Shaping a minibinder against an archaeal SRP19

A tryptophan on a short helix, next to a loop bearing tyrosine and proline, marks this site on the signal recognition particle 19 kDa protein (SRP19) of Methanobrevibacter. Every structure and outcome here comes from computation, with nothing measured at the bench.

Target: MITVWPQYLDKNLSLNEGRKVSKEIAVEEPKLQDIEKALKRLNLPYSTQKERSYPGKWYEKSGRILVESDKPKLELLKEISLKLQEIKQ

Starting minibinder: HLTPGMRRLLNRAQRFADDFVRRVAAANPPAAKIRELAEAFIEDLSEQFEDDLQEIVELEGPGSLGAARLARRVFRANLRRLRRQVQRLIAAQ

Modelled complex:
């Protein structure tokens, strides 16, 4: 299982604040629902934990998604983020 | 000695902990709320630290396992410090 936080994909966060993809492929304020849609489009199994908080944004309950994938984590995050950009166009 | 990646990870975890203490102090909630927030934060911080550490070990290879053990020791010491800071906030109520 690979943990995916919205903060990993957020264009408005610095790498020090938790972003894991480049700003060029990141998206504005990604929501769990959008990430779920992207995962469905990628045909990747997942489960959602809505009540969890990323430690860098502990005061927000953004939730997180656990993805079943054998891909390297960074490759998966890039794939999700690119799909998000496609969806949010 | 810690690898550069592990040092960066520990520094980020410390920044998150410092931000937590600062924001809780500013909000000044009741002691029971401080305890609740701190336990949730520490659980999430610890889980995230370990997840990120395992990612670093995978990238750097098995030669980094000794550094990873040291990183965990440093993180545990930093958690003890964080818990003391939280107790001071509670005592100030």
């Amino acid at each position: 299982m690979i943990t995916v936080w919205p903060q990993y994909l957020d264009k408005n966060l610095s790498l020090n604040e938790g972003r894991k993809v480049s700003k060029e492929i990141a998206v504005e304020e990604p929501k769990l629902q959008d990430i779920e849609k992207a995962l469905k489009r990628l045909n990747l199994p997942y489960s959602t934990q809505k009540e969890r908080s990323y430690p860098g944004k502990w005061y927000e309950k953004s939730g997180r998604i656990l993805v079943e994938s054998d891909k390297p984590k960074l490759e998966l995050l890039k794939e999700i983020s690119l799909k998000l950009q496609e969806i949010k166009q | 000695h810690l690898t550069p990646g592990m040092r960066r990870l520990l520094n980020r975890a410390q920044r998150f902990a410092d931000d937590f203490v600062r924001r809780v102090a500013a909000a000044n909630p009741p002691a029971a709320k401080i305890r609740e927030l701190a336990e949730a934060f520490i659980e999430d911080l610890s889980e995230q630290f370990e997840d990120d550490l395992q990612e670093i070990v995978e990238l750097e290879g098995p030669g980094s396992l000794g550094a990873a053990r040291l990183a965990r020791r440093v993180f545990r010491a930093n958690l003890r410090r964080l818990r003391r800071q939280v107790q001071r906030l509670i005592a100030a109520q």

The binder's first two helices lay mostly hydrophobic side chains against target Trp58 and the loop around Pro55. Acidic residues on helix 2 pair with target Lys20, Arg52, Arg64 and Lys73. Each candidate mutates only the binder and is compared with the best design so far.

1. Mutating Leu37 to Tyr and Asp44 to Val gives a poorer predicted binder, so neither is kept. Tyr37 makes no lasting contact. Val44 rests on target Trp5 and Pro55 but gives up the salt bridge to Arg52, and binder Glu47 and Gln48 lose polar contacts too. The new packing probably cannot repay those losses.

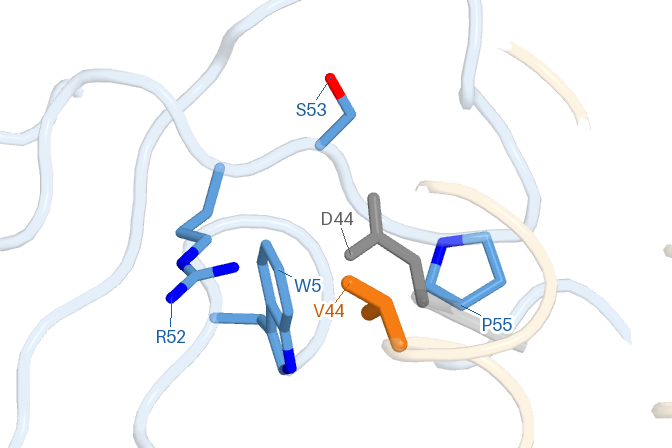
Asp44 to Val, with the old side chain gray, the new one orange, and target Trp5, Arg52 and Pro55 blue. Only one of the repeated predictions is pictured each time, with dashes for its possible hydrogen bonds; the text follows the consensus of the predictions, so the two can differ.

2. With Arg12 to Tyr, Phe16 to Met and Arg23 to Asp on helix 1, the candidate is a far poorer predicted binder. Tyr12 gains a hydrogen bond to target Tyr54, but Met16 loses contact with that ring, and Asp23 falls short of target Tyr59. Thinner aromatic packing may be responsible.

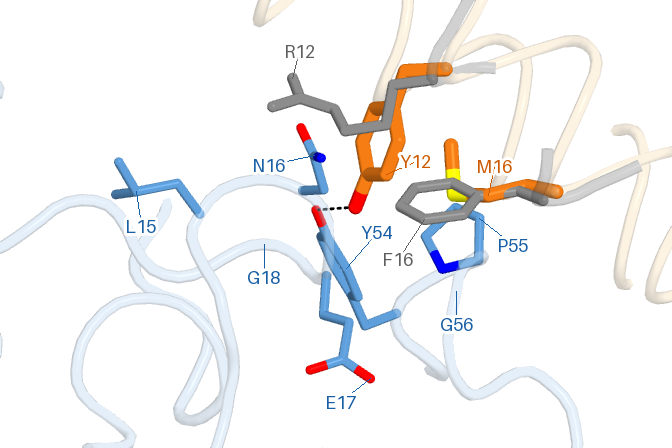
Phe16 to Met and Arg12 to Tyr, near target Asn16, Tyr54, Pro55 and Gly56.

3. Arg15 to His, Phe16 to Met and Val24 to Lys make a much poorer predicted binder. The original residues touch target Asn16, the Pro55 loop and Trp58, respectively. The candidate cannot be placed reliably on the target, so its contacts offer no explanation.

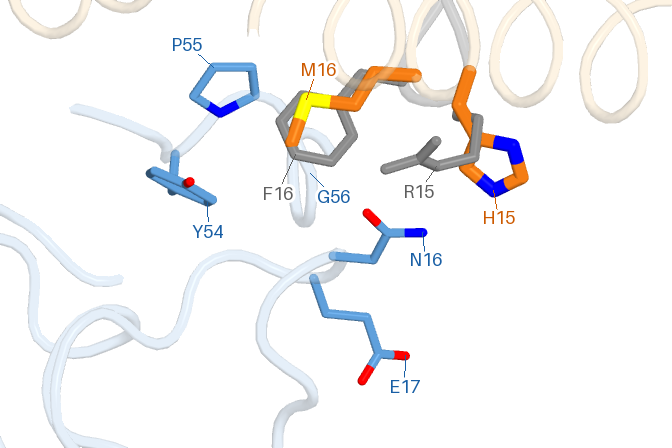
Phe16 to Met and Arg15 to His, with target Asn16, Tyr54 and Pro55.

4. Changing Ala17 to Ser and Glu43 to Thr yields a better predicted binder, and both mutations carry forward. Ser17 has no stable target contact, and Thr43 only brushes target Arg52. The benefit may be indirect: binder Arg23 now hydrogen-bonds to target Tyr59, and binder Asp44 to the backbone of target Ser53, although binder Gln48 loses its bonds to target Trp5 and Tyr8.

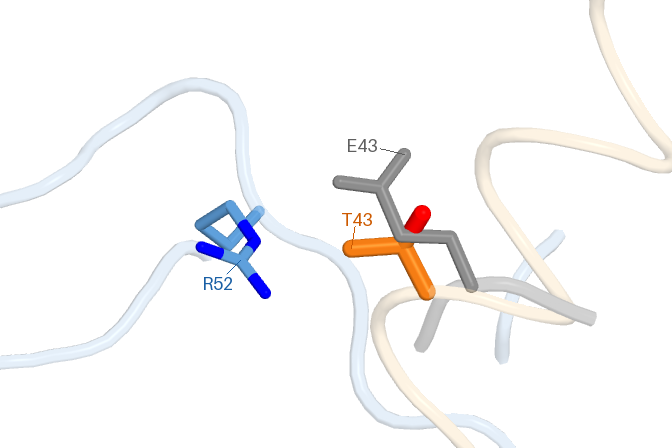
Glu43 to Thr, beside target Arg52.

5. The candidate carrying Arg15 to Pro, Arg23 to Glu and Leu37 to Pro is a far poorer predicted binder. Pro15 loses a hydrogen bond to the backbone of target Asn16, and Pro37 leaves target Trp58. Glu23 hydrogen-bonds to that tryptophan but loses neighboring Tyr59. Proline lacks a backbone amide hydrogen and may also disrupt both helices.

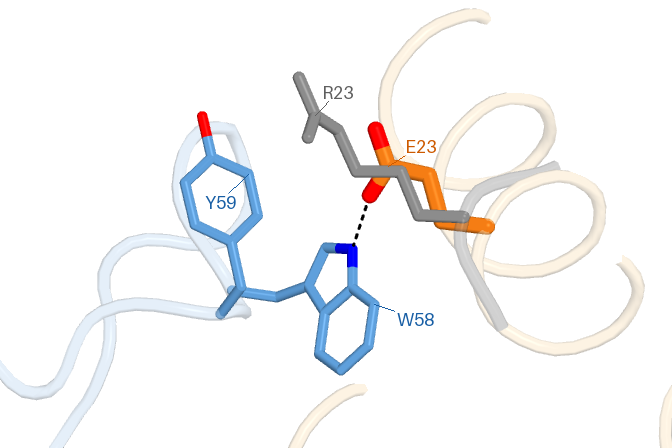
Arg23 to Glu, with target Trp58 and Tyr59.

6. Arg12 to Met and Asp52 to Glu produce a better predicted binder, which becomes the best design so far. Met12, like the arginine, only grazes the target. The longer Glu52 keeps the salt bridge to target Lys20 and adds a hydrogen bond to Tyr8. Either that bond or the removal of positive charge near Lys20 could help.

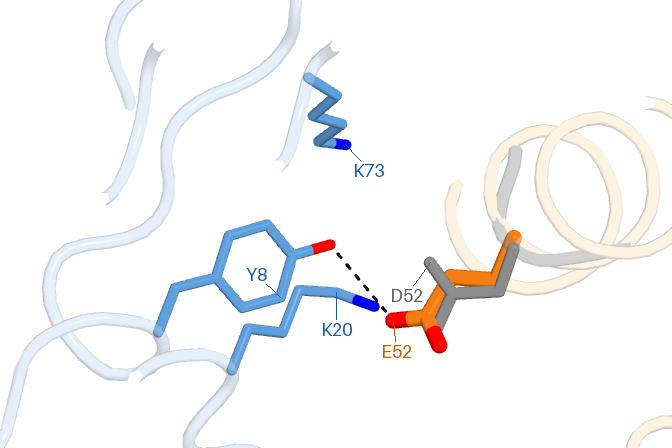
Asp52 to Glu, near target Tyr8, Lys20 and Lys73.

7. After Phe20 to Ile and Glu52 to Leu, the design is a poorer predicted binder. Leu52 can bond with neither target Tyr8 nor Lys20 and hardly reaches them. Ile20 still meets target Trp58, but binder Val24 no longer does. Either patch could account for the decline.

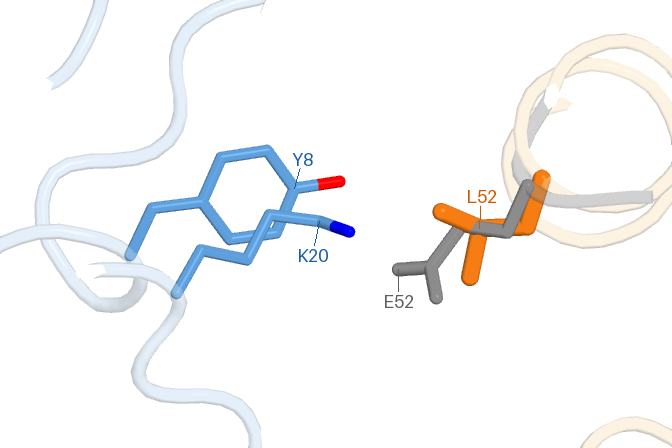
Glu52 to Leu, beside target Tyr8 and Lys20.

8. Combining Pro30 to Ser, Gln48 to Trp and Ala92 to Arg gives a better predicted binder, and all three are kept. Position 48 trades a hydrogen bond to target Tyr54 for a broad ring lying against Tyr54 and Pro55. This packing is the likeliest cause, since Ser30 in a loop and Arg92 on helix 3 make no lasting contact, but it is not tested alone.

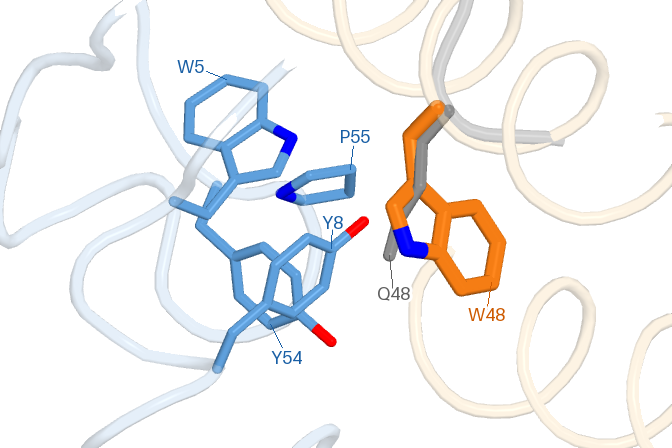
Gln48 to Trp, among target Trp5, Tyr8, Tyr54 and Pro55.

9. Phe41 to Trp and Glu52 to Trp leave predicted binding about the same and are not adopted. Trp41 retains its packing and hydrogen-bonds to the backbone of target Pro55. Trp52 replaces polar bonds with packing against target Tyr8, Gly18 and Lys20, perhaps compensating as the smaller leucine cannot.

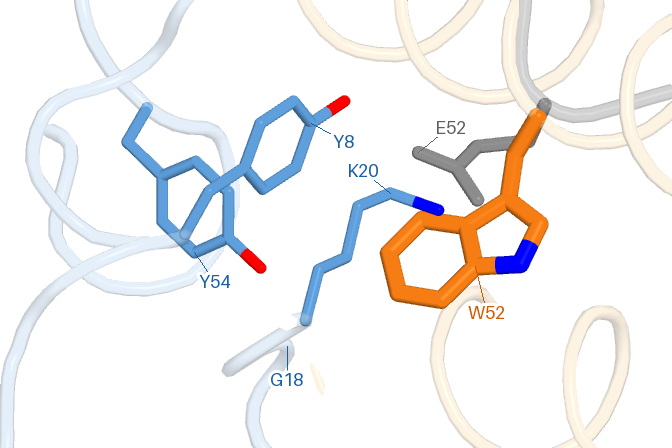
Glu52 to Trp, with target Tyr8, Gly18 and Lys20.

10. Mutating Arg23 to Leu and Asp44 to Leu makes a poorer predicted binder. Leu23 preserves packing but cannot hydrogen-bond to target Tyr59. Leu44 touches target Pro55 instead of bonding to Arg52 and Ser53, and binder Glu47 loses its salt bridge to target Arg64. As with valine, a hydrophobic residue at 44 seems ill suited to this polar patch.

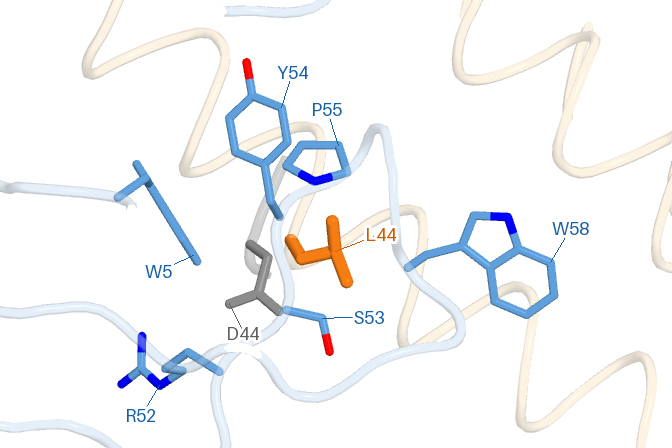
Asp44 to Leu, near target Arg52, Ser53 and Pro55.

11. With Arg22 to Gln and Ser64 to Asn, the candidate is a comparable predicted binder and is set aside. Neither position, on helices 1 and 3, holds a target contact before or after, which probably explains the result.

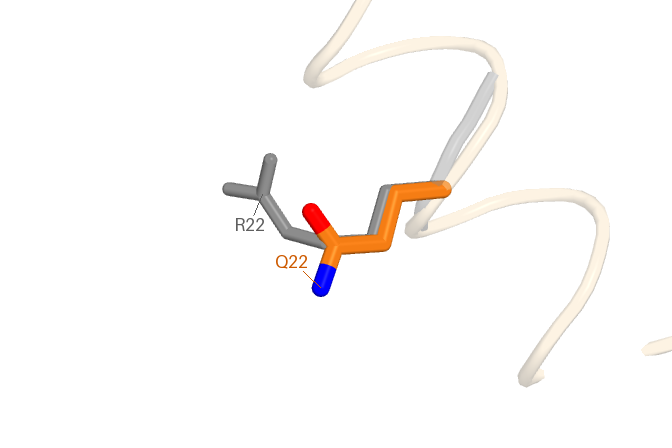
Arg22 to Gln, with no target residue near enough to draw.

12. Lys33 to Glu and Glu52 to Asp make little difference to predicted binding, so neither is kept. Position 33 stays out of contact, while Asp52 here bonds to both target Tyr8 and Lys20. Either acid appears adequate, which suggests that Met12 contributes to the gain in candidate 6.

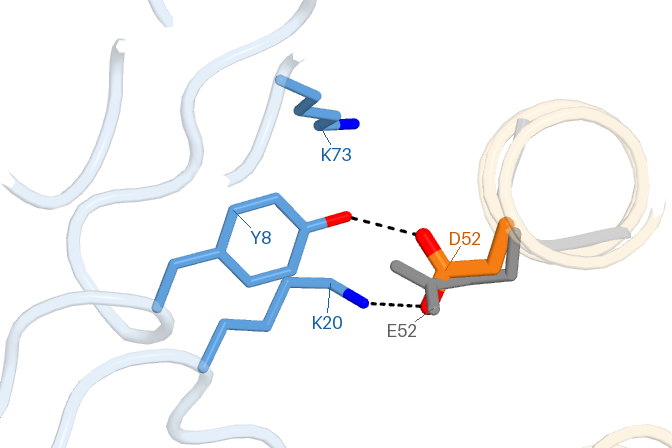
Glu52 to Asp, with target Tyr8, Lys20 and Lys73.

13. Changing Asp19 to Asn and Arg23 to Ala gives a similar predicted binder, which is not retained. Asn19 remains peripheral. Ala23 still touches target Trp58 but loses Tyr59, while binder Glu55 gains contact with target Lys73. Arg23 thus looks dispensable, and earlier declines involving it may reflect the accompanying mutations or an unsuitable replacement.

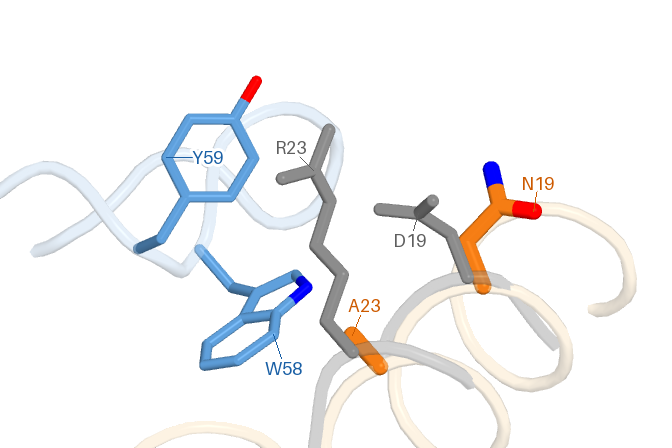
Arg23 to Ala and Asp19 to Asn, beside target Trp58 and Tyr59.

14. The candidate with Phe41 to Tyr and Asp51 to Ile is a far poorer predicted binder. Tyr41 makes the same contacts as the tolerated Trp41, whereas Ile51 exchanges a hydrogen bond to target Thr3 for nonpolar contact. Suspicion falls on Ile51, though a poorly accommodated tyrosine hydroxyl remains possible.

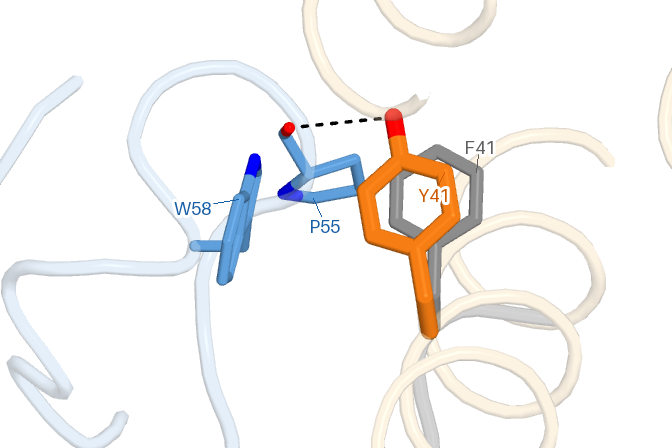
Phe41 to Tyr, near target Pro55 and Trp58.

15. After Phe20 to Tyr and Thr43 to Asp, predicted binding is essentially unchanged, and neither mutation carries forward. Tyr20 lies against target Trp58 as phenylalanine does, so either ring seems to serve. Asp43 only skims target Arg52 despite their opposite charges.

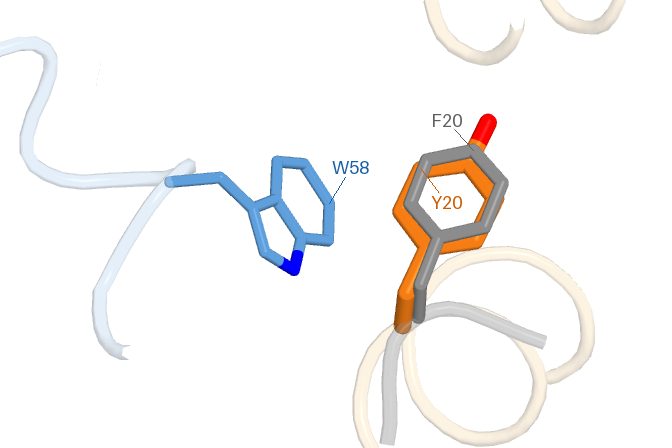
Phe20 to Tyr, beside target Trp58.

16. Val24 to Asn and Leu45 to Tyr yield a roughly equal predicted binder and are left out. Asn24 largely withdraws from target Trp58, while Tyr45 maintains contact with target Pro55. Both positions may be tolerant, or the effects may cancel.

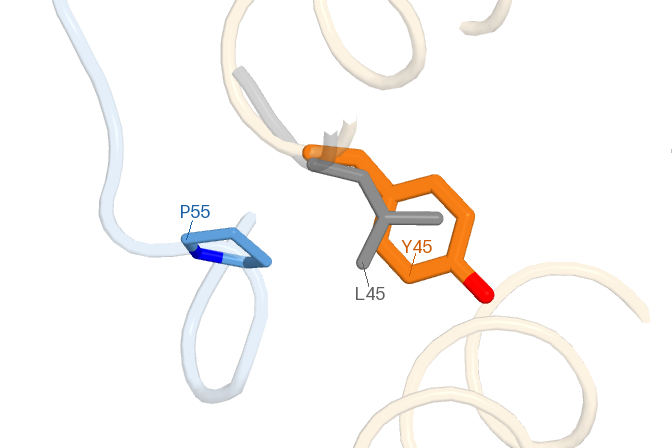
Leu45 to Tyr, next to target Pro55.

The best design overall is candidate 8, a far better predicted binder than the start, with a confidently modelled interface. It carries Arg12 to Met, Ala17 to Ser, Pro30 to Ser, Glu43 to Thr, Gln48 to Trp, Asp52 to Glu and Ala92 to Arg.

Final minibinder: HLTPGMRRLLNMAQRFSDDFVRRVAAANPSAAKIRELAEAFITDLSEWFEDELQEIVELEGPGSLGAARLARRVFRANLRRLRRQVQRLIARQ

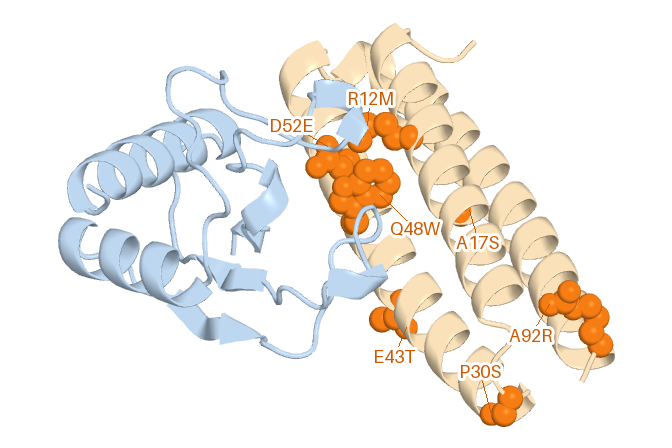
The final complex, with the target pale blue, the binder pale orange, and side chains that differ from the start as orange spheres.

For this target, the predictions favor an aromatic center over Tyr54, Pro55 and Trp58, supplied by binder Phe16, Phe20, Phe41 and Trp48. Binder positions 23, 24 and 45 add packing and appear to allow more variety.

Around that center, they favor acids on helix 2: Asp44 for target Arg52 and Ser53, Glu47 for target Arg52 and Arg64, and Asp51 for target Thr3. Binder Glu55 and either acid at 52 meet target Lys20, though tryptophan at 52 is tolerated alongside Trp41.

The predictions argue against prolines within the binding helices, aliphatic replacements for the acids at 44, 51 and 52, and loss of the rings at 16 and 20. An acid at 23 or lysine at 24 is also suspect. Because every candidate combines mutations, each of these preferences is an inference.